The target is a homing endonuclease LAGLIDADG domain-containing protein.

Target sequence: MITEADREDVIWLAGLLEGEGTFDLHRGKYPRVRVAMCDRDVVGRAATLFGSTIRLTLKPAPFQATWHAEISGARAVEIMTAVLPHMGARRSAKIAEVLGRAAMRKETRGSIPGPRLTRPPGLLHSSK

Starting nanobody, numbered sequentially along the chain: QVQLQESGGGLVQPGGSLRLSCAASGFLFLFTVLSWVRQAPGEGREWVSGITMLGTVKDYADSVKGRFTIARDNVKNTLYLLMDSLKSDDTAVYYCAKDAPGGDGWGLGNEDSWGQGTQVTVSS

Predicted starting complex, target first:
Amino acid sequence: MITEADREDVIWLAGLLEGEGTFDLHRGKYPRVRVAMCDRDVVGRAATLFGSTIRLTLKPAPFQATWHAEISGARAVEIMTAVLPHMGARRSAKIAEVLGRAAMRKETRGSIPGPRLTRPPGLLHSSK
Amino acid sequence: QVQLQESGGGLVQPGGSLRLSCAASGFLFLFTVLSWVRQAPGEGREWVSGITMLGTVKDYADSVKGRFTIARDNVKNTLYLLMDSLKSDDTAVYYCAKDAPGGDGWGLGNEDSWGQGTQVTVSS
């Protein structure tokens, strides 16, 4: 259950991802959602909701530079889960495929750690 | 403006239990990875536990695994730490922390905000 203000952000993100998003598996294992556009402000807002930074890809003239935001792993699963009820048929099917493949891997191979489960070095107890 | 306010600490005997709370405002709570960190006297900060936006991933330092439970309420914008089977080594100030954008999941080393903390003292 989420607040109405959070629902508005989820719906905005769903609309963006319907038009501009990519849903796939990073390295064949980790669910991933990506967006790439020339519009820094739009990609920046998506990155804020993803909890990621943005990255600029320069291109040779005459092509415009492209801003990127992406996440993978558990955060991508949670973003996909949150936007799924608002997606059209094609994107819903893609998301369901990605989430289904991730769930099957969990069941047959146990938990697959994402890159987002790191413990900082130097902690007294975290090194155990 | 970001606000994090921890509560629920206190003095407890070994083997006892406490529930810590963190009231949060001023940021996109749902979309933020949250964590508990602690600092014992004379020591650096230690990451204790973290939780993702929907809580589908939770993780714990080995020293607390099986004894502590992290939870979040995304309607009340509140983070919790349920602490059972407390030991003297758990004595510390406990902070809730929010992750900055671009972190690798858990907040220590990438947190951009934390509260004033709440003291937990475990003594016989």

All structures and changes in binding described here come from computation, and none has been measured.

The first mutant combines V57S in CDR2 with D104G in CDR3, and its predicted binding is weaker than that of the starting design. The binder's V57 rests against target L117, while D104 only grazes target P115, R116 and L117. The mutant cannot be placed reliably, so its contacts are unknown. Serine may give up nonpolar contact and glycine may loosen the loop, but the two effects cannot be separated. The starting design remains the incumbent, the best so far and the parent of the next mutant.

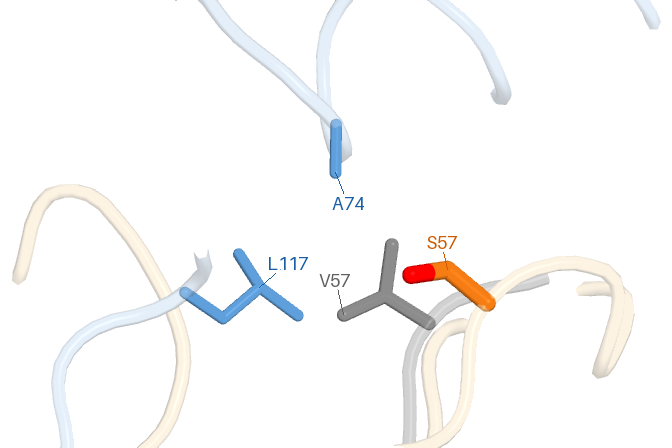
V57S beside target A74 and L117, with the old side chain gray, the new one orange and target residues blue. Here and below, any dashes link polar atoms that lie close in one sampled model; some don't hold up in repeat predictions, and the text doesn't count them.

D59E in CDR2, together with G102R in CDR3, is expected to reduce affinity. In the incumbent, D59 forms a salt bridge with target R119, and G102 makes a backbone-to-backbone hydrogen bond with target G51. No dependable pose emerges for the mutant. Glutamate keeps the charge but lengthens its reach, and arginine may crowd the closely paired backbones.

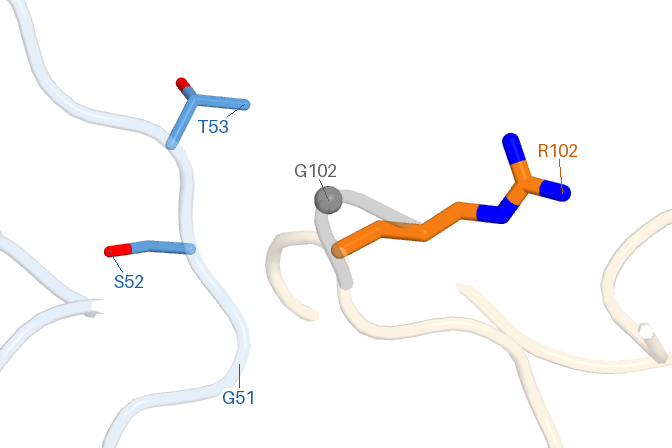
G102R near target G51, S52 and T53.

With L28V and L30I, both in CDR1, predicted affinity decreases sharply. The binder's L30 packs against target I2 and D6, whereas L28 lightly brushes target D9, T48 and L49. Both replacements stay hydrophobic but branch closer to the backbone, which could alter the loop's fit. This remains an inference, since the mutant's placement is uncertain.

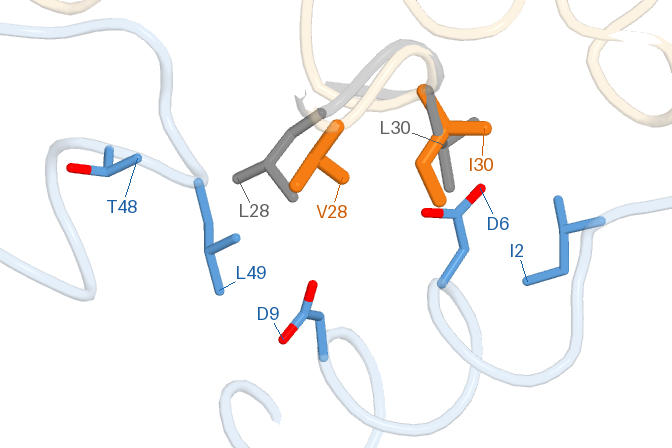
L28V and L30I overlaid on the incumbent's pose, with target I2, D6, D9, T48 and L49.

The single substitution D59F in CDR2 is computed to be unfavorable. The new contacts are unresolved, but phenylalanine cannot reproduce aspartate's salt bridge to target R119. That loss is a plausible cost, although keeping the charge does not protect the earlier mutant carrying both D59E and G102R.

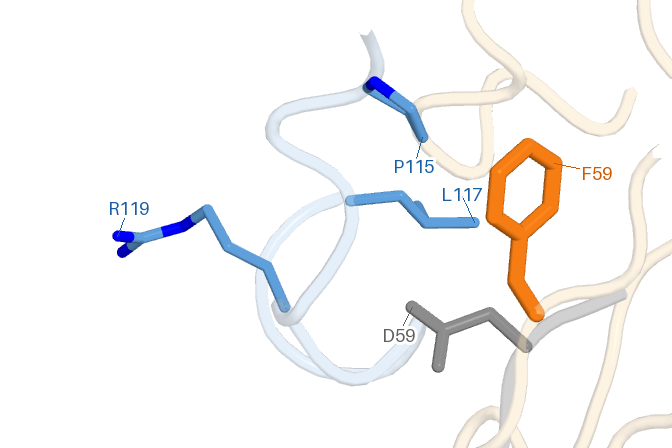
D59F with target P115, L117 and R119.

A mutant pairing L54I in CDR2 with G102L in CDR3 comes out far behind in the prediction. The incumbent's L54 lies against target E78 and T81 and also forms a backbone hydrogen bond with E78. Isoleucine might fit this target helix poorly, and leucine, like arginine before it, might obstruct the backbone pairing with target G51. Without a trustworthy pose or separate mutants, neither can be singled out.

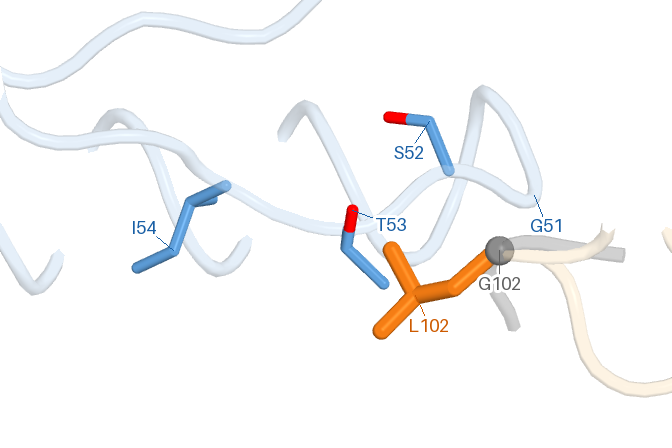
G102L overlaid on the incumbent's pose, beside target G51, S52, T53 and I54.

When L30Q in CDR1 accompanies P101Q in CDR3, predicted affinity decreases. The binder's L30 leans on target I2 and D6, and P101 only skims the target loop of G51, S52 and T53. Where the glutamines would settle is unclear. A polar amide may be a poorer neighbor than leucine for target I2, and removing proline may free a loop whose next residue pairs with the target backbone.

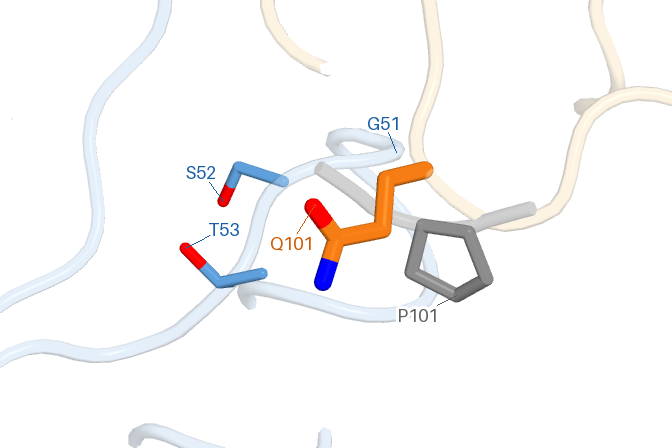
P101Q overlaid on the incumbent's pose, near target G51, S52 and T53.

With T56R in CDR2 and W106E in CDR3, predicted binding is much weaker. The binder's T56 sits against target E78 and hydrogen-bonds to it through both backbone and side chain, while W106 covers target L117. The mutant has no well-defined binding geometry. Arginine might seem a natural partner for glutamate, but it probably cannot copy the short-range bond of a threonine hydroxyl. Glutamate is also a poor chemical substitute for an aromatic ring lying on leucine.

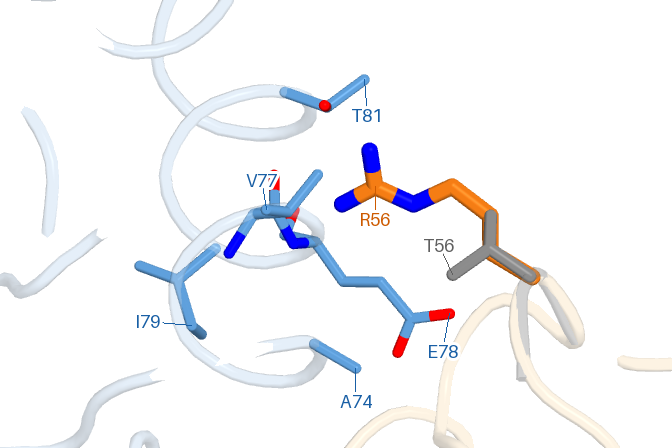
T56R overlaid on the incumbent's pose, with target A74, V77, E78, I79 and T81.

Combining F31Y in CDR1 with T52E in CDR2 is computed to be strongly unfavorable. The incumbent's F31 nestles among target D9, V10, L49 and I79, and its backbone bonds to target R75. The binder's T52 hydrogen-bonds to target E78. The mutant's pose is too uncertain to interpret, but chemistry suggests two possible costs: tyrosine brings a hydroxyl into a largely nonpolar pocket, and glutamate puts a negative charge beside that of target E78.

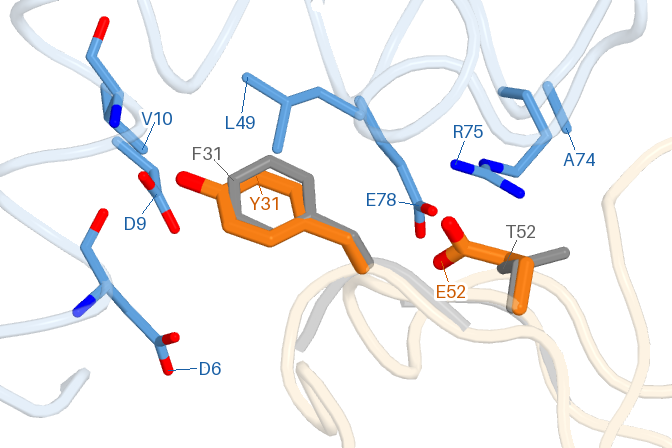
F31Y and T52E overlaid on the incumbent's pose, with target D6, D9, V10, L49, A74, R75 and E78.

L108E, alone in CDR3, is expected to enhance affinity. The leucine rests on target P120; in the mutant the binder shifts, and the glutamate makes only glancing contact with target R119. An acidic side chain may suit a target loop that carries both R116 and R119, although no salt bridge from E108 appears and the contacts do not fully explain the gain. This mutant becomes the incumbent.

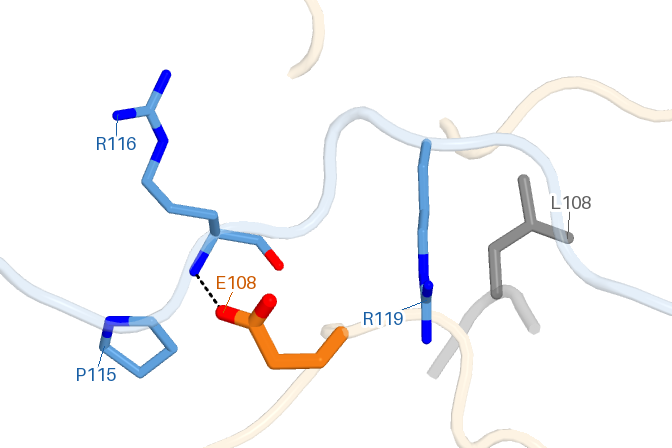
L108E near target P115, R116 and R119, with the previous binder overlaid on the new pose.

Adding L28S in CDR1 and E111F in CDR3 makes predicted binding stronger. Where the binder's L28 merely brushes target D9, T48 and L49, S28 forms a hydrogen bond with D9. The pose adjusts, so that binder L30 gains a backbone hydrogen bond to target D6 and the framework residue V75 loses contact with target I2. Neither side chain at binder position 111 touches the target consistently. A small hydroxyl facing a carboxylate is an attractive explanation, but a contribution from E111F cannot be excluded. Both substitutions join L108E in the new incumbent.

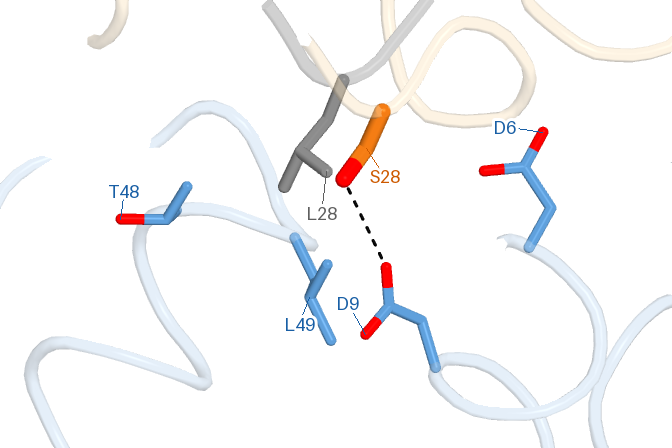
L28S with target D6, D9, T48 and L49.

The reversion E108L comes out behind in the prediction. In the incumbent, E108 now has no persistent target contact, whereas the restored leucine lies against target P121. As the binder moves, its F31 gains a backbone hydrogen bond to target R75, and its V37 and F111 meet target L124. Meanwhile, binder V33 parts from target R75 and binder W106 from target P115. New contacts therefore need not mean a better design. Glutamate is preferred to leucine here in two backgrounds, perhaps through longer-range electrostatics or an effect on the pose, and E108 stays.

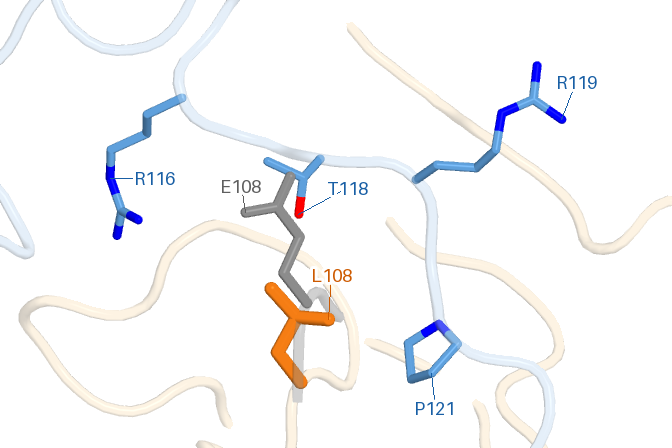
E108L with target R116, T118, R119 and P121.

For M53Y in CDR2, predicted affinity decreases steeply. The incumbent's methionine fits against target E78 and I79. Tyrosine keeps the backbone hydrogen bond to E78 and adds a hydrogen bond to target D6, but gives up that packing. The shift in pose also reaches CDR1: binder L30 loses its contact with target I2 and its backbone bond to D6, and binder F31 trades target D9 for E78 and A82. A rigid ring seems to displace the binder where a flexible chain fits, at a cost that the new hydrogen bond does not repay.

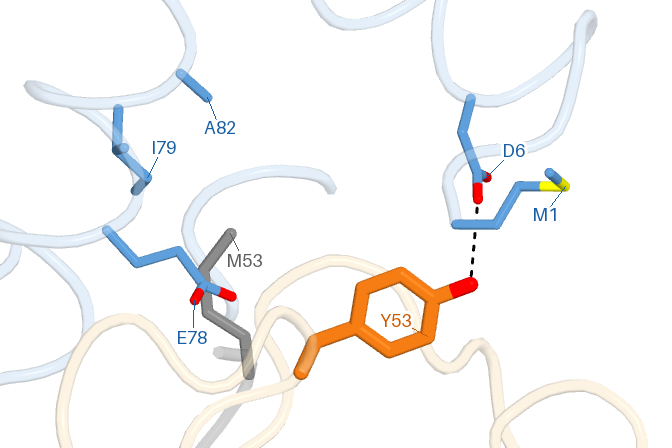
M53Y among target M1, D6, E78, I79 and A82.

F31L in CDR1 is expected to reduce affinity greatly. In the incumbent, the phenyl ring touches target D9, V10, L13, L49 and I79, helical residues drawn from distant parts of the sequence. The mutant cannot be positioned with confidence. Because this substitution stands alone, it shows that hydrophobicity is not sufficient here; the pocket probably needs the size and flat shape of the ring.

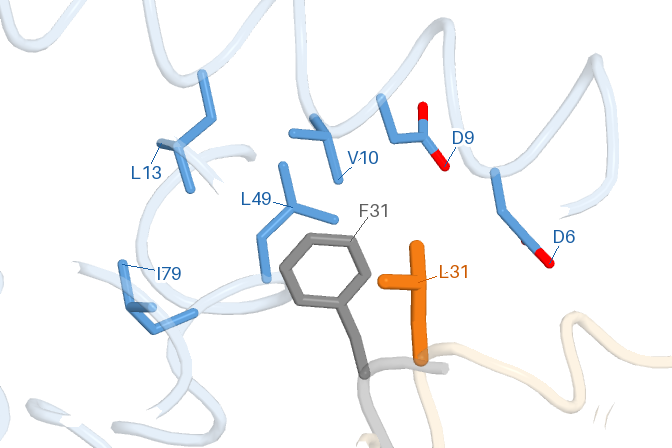
F31L among target D6, D9, V10, L13, L49 and I79.

A mutant carrying D99L and G105D, both in CDR3, comes out ahead in the prediction. Binder position 99 only grazes target R75, whether it holds aspartate or leucine. The binder's G105 lightly touches target P115, and after a shift in pose D105 lies just within reach of target R116, L117 and T118. Such marginal contacts do not account for the result. Moving a negative charge along CDR3 may suit the basic target loop or change the shape of CDR3 itself. Neither substitution can be credited alone, and both pass into the incumbent.

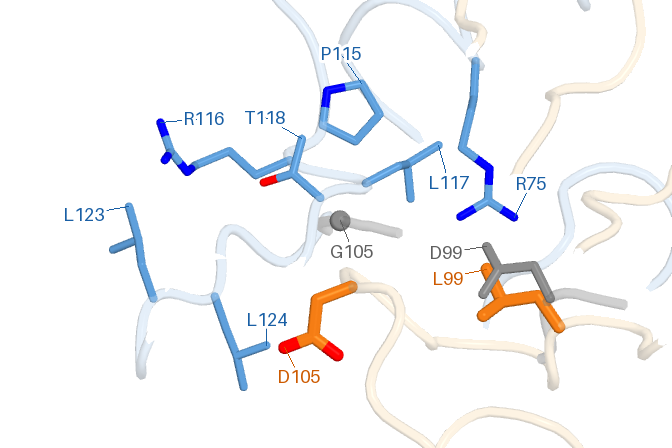
D99L and G105D with target R75, P115, R116, L117, T118, L123 and L124.

F31E in CDR1, paired with W106M in CDR3, gives far weaker predicted binding. The incumbent's F31 fills the pocket lined by target D9, V10, L49 and I79, and W106 still covers target L117. No reliable structure is available for the mutant. Burying a carboxylate among nonpolar residues and next to target D9 is likely to be costly, in keeping with the other results at position 31. Methionine may also cover L117 less well than tryptophan does.

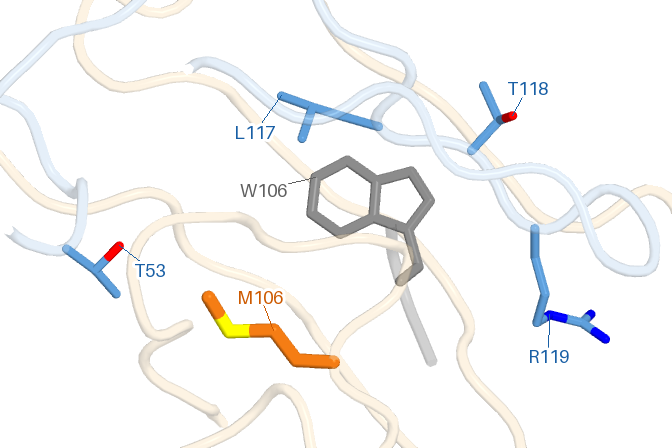
W106M overlaid on the incumbent's pose, with target T53, L117, T118 and R119.

Together, V33W in CDR1 and G103E in CDR3 are computed to be highly unfavorable. The binder's V33 rests on target R75, and tryptophan extends that contact to target A74 and R116. Binder position 103 keeps its backbone hydrogen bond to target R75. The pose shifts, but these contacts offer no clear reason for the loss. The bulky indole may push the binder out of place, or CDR3 may depend on a backbone conformation that glycine adopts more easily. The incumbent is unchanged.

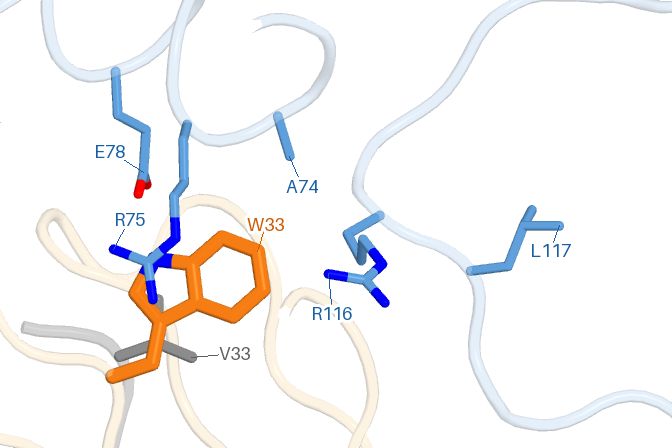
V33W with target A74, R75, E78, R116 and L117.

The best design of the series carries L28S, D99L, G105D, L108E and E111F. Its predicted binding is much stronger than that of the starting nanobody, and its interface is modelled with confidence.

Final sequence: QVQLQESGGGLVQPGGSLRLSCAASGFSFLFTVLSWVRQAPGEGREWVSGITMLGTVKDYADSVKGRFTIARDNVKNTLYLLMDSLKSDDTAVYYCAKLAPGGDDWGEGNFDSWGQGTQVTVSS

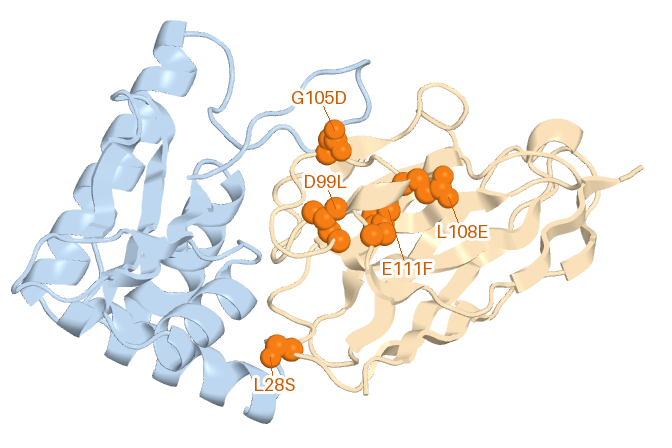
The final complex, with the target pale blue, the binder pale orange and the side chains that differ from the start as orange spheres.

Against this target, the predictions favor a binder anchored on the helices by CDR1 and CDR2. Binder position 31 calls for phenylalanine in the pocket formed by target D9, V10, L49 and I79, and position 53 does much better with flexible methionine than with tyrosine. The binder's residues 52 to 56 hold target E78 through backbone hydrogen bonds and the hydroxyls of T52 and T56. Nearby, the best design places nonpolar L30 against target I2 and D6, framework V75 against target M1 and I2, and the small, polar S28 against target D9.

Elsewhere, the favored design keeps a compact V33 on target R75, glycines at 102 and 103 for backbone bonds to target G51 and R75, and aromatic W106 on target L117, though the evidence for each comes from paired substitutions. Glutamate is preferred to leucine at binder position 108 even without a lasting contact, while L99 with D105, and F111 with S28, are supported only as pairs.

The predictions argue against smaller or more polar side chains at binder position 31, tyrosine at 53 and phenylalanine at 59. With less certainty about the individual causes, they also discourage charged replacements for the threonines around target E78, large side chains at binder positions 33, 102 and 103, and loss of the ring at 106. Even a swap between hydrophobic residues can sharply lower predicted affinity, so shape deserves as much attention as chemical class.